The surface this binder covered on the endoribonuclease YbeY, from unclassified Candidatus Dependentiae, was built from helices, a short stretch of strand and several loops. The binder was a nanobody, numbered here sequentially along its chain.

Target sequence: MIFIKNSQKKIKIDINKIEQKLQKLLNFLKMKDFDVSLWFTTDTTIRKFNKKYRKKDKATDILSFPYHVHLKPGQKIEIKTEEDNNLGDIIISLKFVKKHSELDGVDFNLYINILLVHGIAHLLGYDHETDSDFKVMQKFEKSLLSEICGKN

Starting nanobody: QVQLVESGGGLVQAGGSLRLSCAASGFTGGIIAMAWYRQAPGKEREWVAAIIPLADVTRYADSVKGRFTISRDNAKNTVYLQMNSLKPEDTAVYYCNVASYSGRDIREDYWGQGTQVTVSA

In silico complex, binder last:
């Protein structure tokens, strides 16, 4: 199930469309019954989490907190209890995204889609610590992005 | 450590062409966007062009659309800006920018030192 919290008011976002996109990603991954939590928040709030959990005292666009912390890319999740149907939490600062979409010349909605895909990949144990890890993750993210961009 | 080095700037007459290169080293991956910016004397730095590798999308500022082309060589971690039909108002220091993730989700923005482009009338 997709749980979305929006605790900021300045940047408009269509919560129903975001929910549909996340569920479409889970369906594509054959994980339709898994839970994902998404929180749209502010630069101030995400900065606090970045400082506390990453030791970086600055805002960022996204933070991801996997429930399955030892999961490796492509590894099947082992369901032992009902709580194991949880993928974890994604936090996004919409102000940060809006500002940097304008600075980078990236469409706001495209940037959001990239972050949704990026967040899901991290919850599934993908990372980009090495060039090999990056290539594996990028390939996975490209496949997910094509599912929710629609037009292509 | 990530480093960006621009090259290919110089003096050119109006109507001419230049190709800028940005050699990137030290990346571990997670690239969100690669971009070119420019700053004319006494003006704010402005965005020129971007490539979003994940989506295979390129974007251009209206002032350069149709004249400039951004491209990437994945094998060399190099981004290019082909500048055609140059105008005096294109005179600026051109900066390479890469937005990427390091570690789990920490967005970092990296900048080169810049390369001068001067377009004479």
């Amino acid at each position: 199930m997709i749980f979305i919290k929006n605790s900021q008011k300045k940047i408009k976002i269509d919560i129903n469309k975001i929910e549909q996109k996340l569920q479409k990603l889970l369906n594509f991954l054959k994980m339709k019954d898994f839970d994902v939590s998404l929180w749209f928040t502010t630069d101030t709030t995400i900065r606090k989490f970045n400082k506390k959990y990453r030791k970086k005292d600055k805002a960022t666009d996204i933070l991801s907190f996997p429930y399955h912390v030892h999961l490796k890319p492509g590894q099947k999740i082992e369901i032992k209890t009902e709580e194991d149907n949880n993928l974890g939490d994604i936090i996004i600062s919409l102000k940060f995204v809006k500002k940097h979409s304008e600075l980078d010349g990236v469409d706001f909605n495209l940037y959001i889609n990239i972050l949704l895909v990026h967040g899901i990949a991290h919850l599934l144990g993908y990372d980009h610590e090495t060039d090999s890890d990056f290539k594996v993750m990028q390939k996975f993210e490209k496949s997910l992005l094509s599912e929710i961009c629609g037009k292509n | 450590q990530v480093q960006l080095v621009e090259s290919g700037g110089g003096l050119v007459q109006a109507g001419g062409s230049l190709r800028l290169s940005c050699a990137a080293s030290g990346f571990t991956g997670g690239i969100i966007a690669m971009a070119w910016y420019r700053q004319a004397p006494g003006k704010e730095r402005e965005w020129v062009a971007a490539i979003i590798p994940l989506a295979d999308v390129t974007r251009y500022a209206d002032s350069v659309k149709g004249r400039f082309t951004i491209s990437r060589d994945n094998a060399k971690n190099t981004v290019y800006l082909q500048m055609n039909s140059l105008k005096p108002e294109d005179t600026a220091v051109y900066y390479c920018n890469v937005a990427s993730y390091s570690g789990r989700d920490i967005r970092e923005d990296y900048w080169g030192q810049g390369t001068q482009v001067t377009v004479s009338a």

All structures and binding outcomes here are predictions, with no affinity measurements behind them. Each variant was made from the baseline, the best design up to that point, and compared with it. Edited positions always belong to the binder.

Once I to Y at position 52 in CDR2 was introduced, the predicted interaction weakened sharply. The isoleucine had rested against target V106. With tyrosine, the complex could not be modelled reliably, so no new contacts explained the loss.

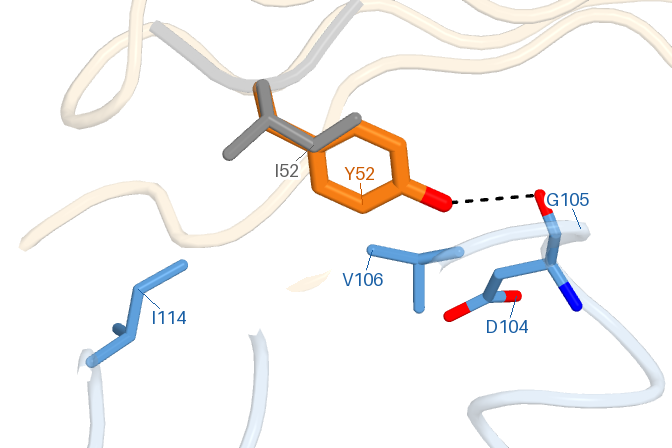
I to Y at position 52 near target D104, G105 and V106, with the old side chain gray, the new one orange and target residues blue. Dashes in these pictures mark polar contacts in a single prediction; the text follows the consensus of the predictions, so the two can differ.

The variant with I to N at position 106 in CDR3 seemed, by prediction, to bind more strongly, and it became the baseline. Isoleucine had lain against target R54 and K56. Asparagine kept K56, reached T60 and hydrogen-bonded to N50, so a small amide probably suited this polar patch better. Elsewhere, binder R104 gained a backbone hydrogen bond to target H118, while binder Y101 lost its bond to target D61.

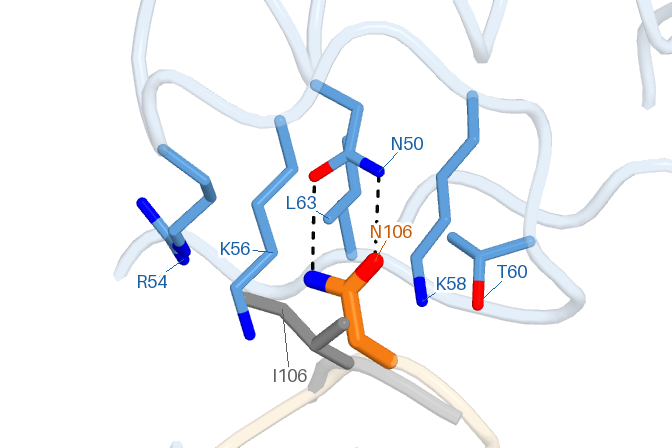
I to N at position 106, with target N50, R54, K56 and T60.

With S to E at position 102 in CDR3, predicted affinity stayed about level, and the baseline stood. Both residues only grazed target K56, so the added negative charge made no salt bridge. Binder Y101 regained its hydrogen bond to target D61, without evident benefit.

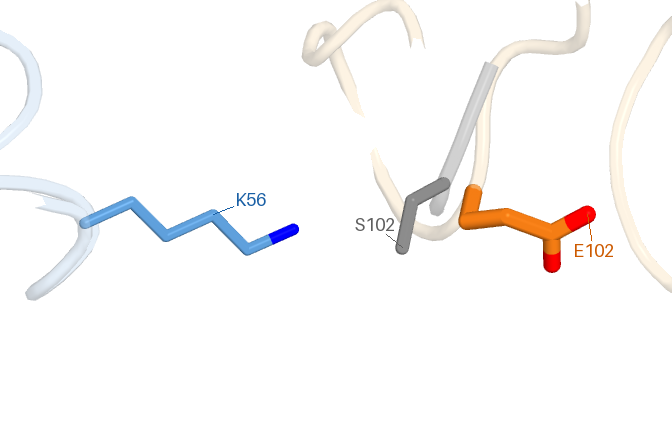
S to E at position 102, beside target K56.

Once Y to V at position 101 in CDR3 was introduced, the modelled interaction weakened, and the edit was dropped. Tyrosine had lain against target H118 and H128, whereas valine reached only H118. The shorter side chain probably covered too little of this site.

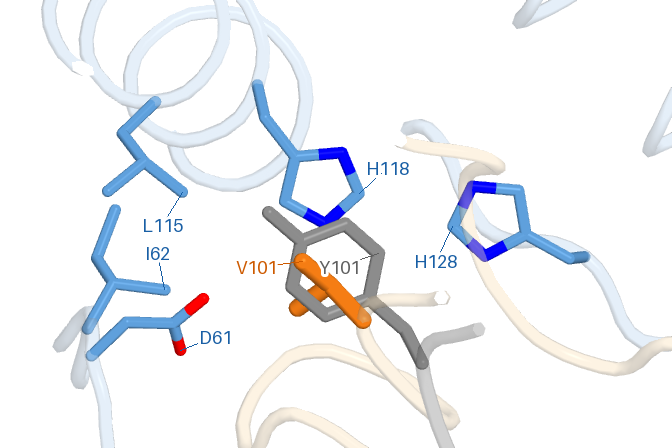
Y to V at position 101, with target D61, H118 and H128.

The variant combining I to W at position 52 with R to F at position 107 in CDR3 was predicted to bind less strongly, and was discarded. Tryptophan spread from target V106 onto L110, Y111 and I114, showing that a large ring could be accommodated. Phenylalanine kept arginine's contacts with target F96 and H100, but lost its salt bridge to D104 and hydrogen bond to Y111. Those polar losses may have outweighed the added packing, though the edits were not separated.

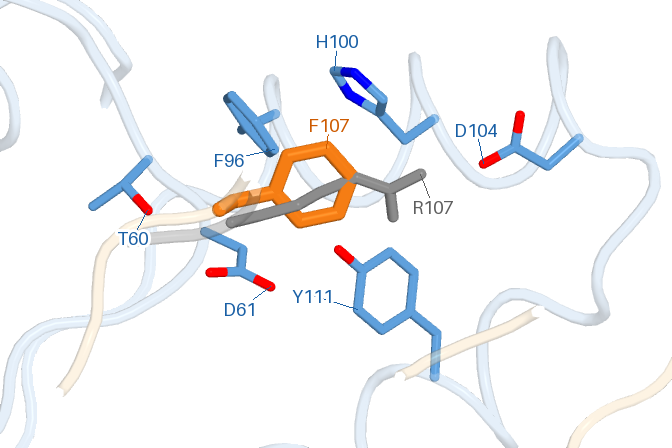
R to F at position 107, with target F96, H100, D104 and Y111.

With V to S at position 57 in CDR2, expected affinity hardly moved, so valine stayed. It had made no consistent contact, and serine merely brushed target L110. The position apparently contributed little in this baseline.

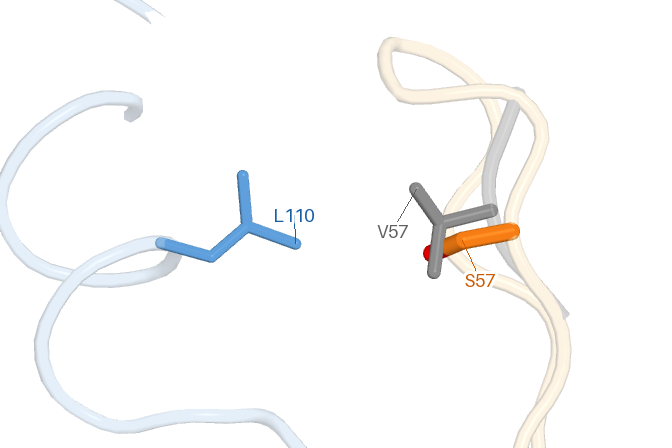
V to S at position 57, beside target L110.

Once G to S at position 103 and R to G at position 107 were introduced in CDR3, the computed interaction weakened, and neither was kept. Position 103 lost its backbone hydrogen bond to target H128 and only skimmed H122. Glycine at 107 gave up arginine's packing and polar bonds, leaving a faint contact with target T60. Framework W47 also lost its hold on target D104. Either edit could have contributed.

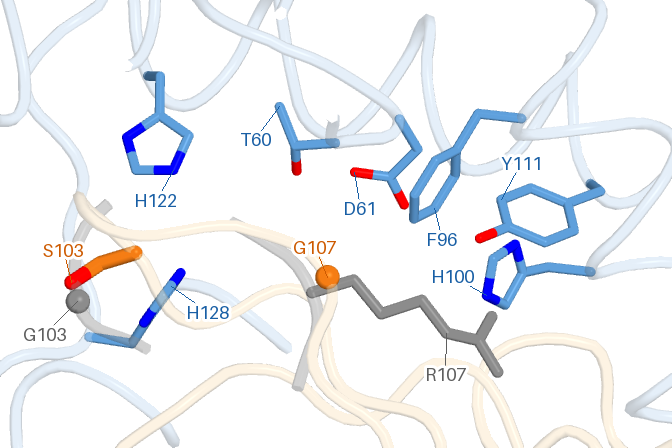
R to G at position 107 and G to S at position 103, with target T60, F96, H100 and H128.

The variant with G to R at position 29 in CDR1 and L to S at position 54 in CDR2 appeared, in the prediction, to bind far less strongly, and was set aside. Arginine formed a new salt bridge with target E129. Leucine, however, had nestled against target E141 and K142, and serine made only glancing contacts nearby. Binder A55 lost target L110, and binder D56 lost a salt bridge to target K142. A loosened CDR2 was a plausible but unproven cause.

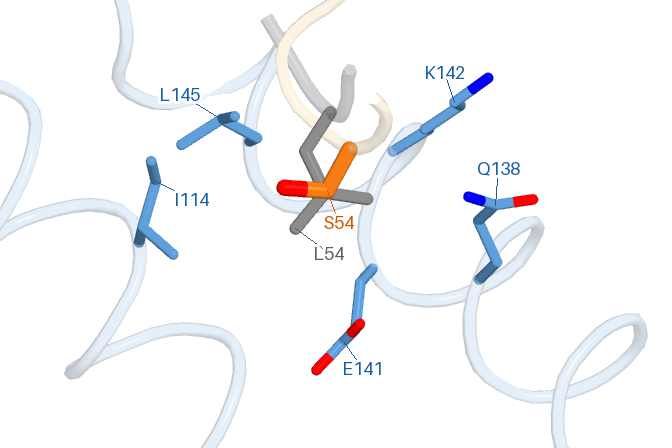
L to S at position 54, with target I114, E141, K142 and L145.

With G to I at position 29 and N to R at position 106, predicted affinity fell steeply, and the baseline remained. Glycine had grazed target H128 and F134, and asparagine had bonded to target N50. No trustworthy arrangement emerged for the variant. Arginine near target R54, K56 and K58 might have been repelled, but no contacts were available to support that idea.

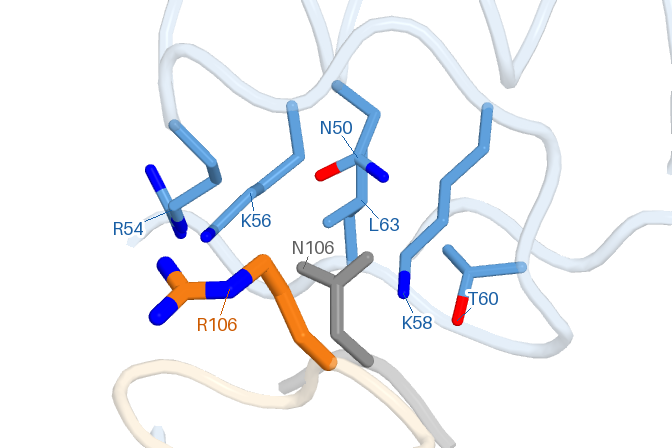
N to R at position 106, with target N50, R54, K56 and K58.

Once G to S at position 30 in CDR1 and Y to R at position 101 were introduced, the predicted interaction strengthened, and both entered the baseline. Serine settled against target F134, which glycine had only brushed. Arginine kept tyrosine's contact with target H118 and formed a salt bridge with D61, plausibly because it offered both reach and positive charge. Binder S102 also gained a backbone hydrogen bond to target K56. The credit could not be divided between the edits.

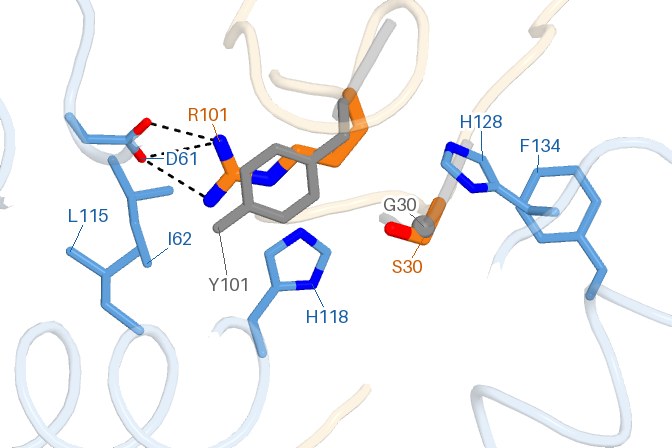
Y to R at position 101 and G to S at position 30, with target D61, H118 and F134.

The variant with R to K at position 104 in CDR3 was expected to bind about as strongly as the baseline, and was not adopted. Lysine lay against target H122 as arginine had, though the backbone hydrogen bond to H118 disappeared. Either long, basic side chain seemed to serve.

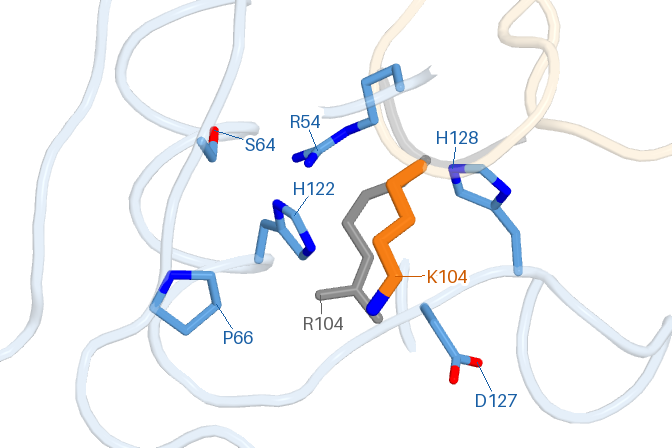
R to K at position 104, with target R54, H122 and H128.

With A to L at position 33 in CDR1, predicted affinity increased, and the edit was carried forward. Alanine had made no lasting contact, whereas leucine reached target D104. It probably filled spare space beside a residue already held by binder W47 and R107.

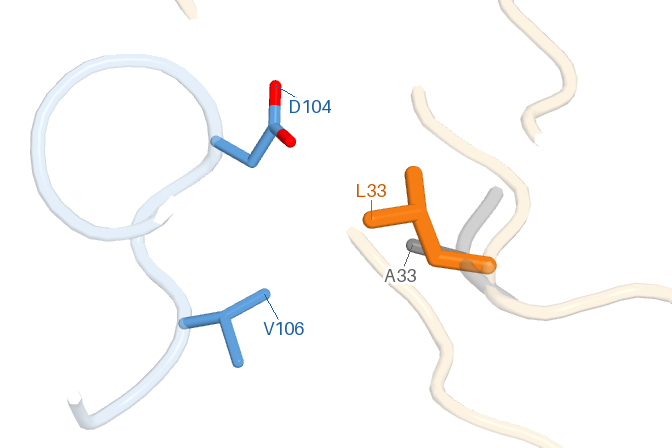
A to L at position 33, with target D104 and V106.

Once G to S at position 29 and L to P at position 54 were introduced, the modelled interaction weakened greatly, and both were rejected. Serine, like glycine, only skimmed target H128 and F134. Leucine had fitted among target I114, E141, K142 and L145, while proline kept just slight contact with the last two. The lost packing was the more visible change, though either edit could also have altered a loop's shape.

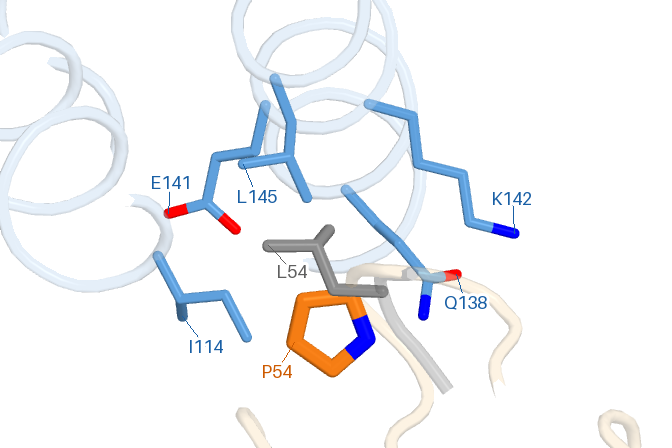
L to P at position 54, with target I114, E141, K142 and L145.

The variant with S to G at position 30 and S to A at position 100 in CDR3 seemed, by computation, to bind more strongly, and it became the baseline. Position 30, now back to its starting residue, grazed target H128 and F134 before and after. Neither residue at 100 touched the target consistently. The contacts did not explain this gain.

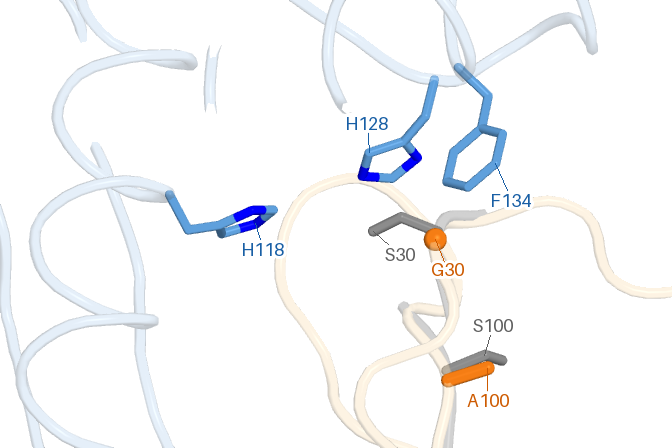
S to G at position 30 and S to A at position 100, with target H118, H128 and F134.

With V to I at position 57 and R to W at position 107, expected affinity dropped sharply, and neither edit was retained. Valine by now rested on target L110, which isoleucine only brushed. Tryptophan lay against target F96, H100 and Y111, but lacked the salt bridge to D104 and the hydrogen bond to Y111. As with phenylalanine, a ring apparently could not replace those bonds, although the edit at 57 may have shared the blame.

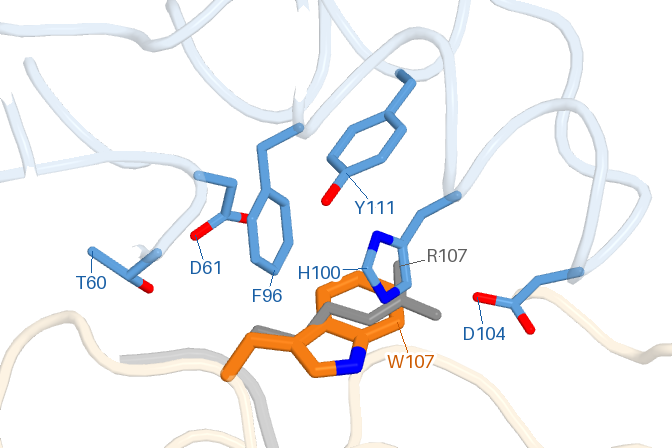
R to W at position 107, with target F96, H100, D104 and Y111.

The best design overall carried A to L at position 33, S to A at position 100, Y to R at position 101 and I to N at position 106. It was predicted to bind far more strongly than the start, with a confidently modelled interface.

Final nanobody: QVQLVESGGGLVQAGGSLRLSCAASGFTGGIILMAWYRQAPGKEREWVAAIIPLADVTRYADSVKGRFTISRDNAKNTVYLQMNSLKPEDTAVYYCNVAARSGRDNREDYWGQGTQVTVSA

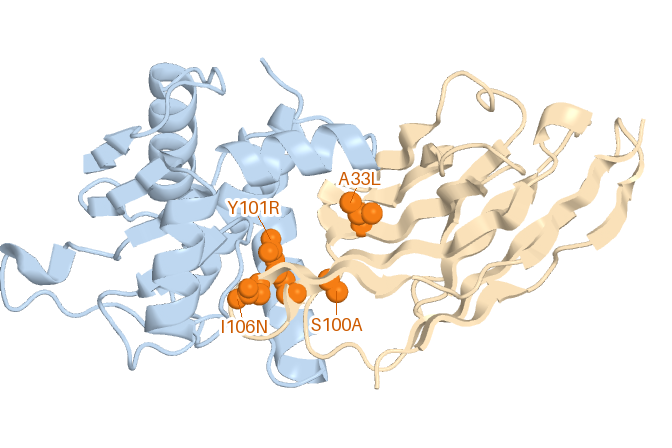
The whole final complex, with the target pale blue, the binder pale orange and side chains that differ from the start as orange spheres.

Against this target, the predictions favored a polar CDR3 with well-matched charges. Binder R107 paired with target D104, binder R101 with target D61, and a small amide at 106 bonded to target N50. Binder D105 and E108, never varied, formed salt bridges with target R54 and K58. Around this core, the predictions favored aliphatic packing: binder L33 against target D104, binder I52 against target V106, and binder L54 among target I114, E141, K142 and L145. Framework Y37 and W47 held the region around target D104.

The clearest edits to avoid were tyrosine at 52 and valine at 101. Replacing binder R107, L54, G29, G103 or N106 was also disfavored, though only in paired edits. Glutamate at 102, lysine at 104 and serine at 57 were tolerated without predicted gain.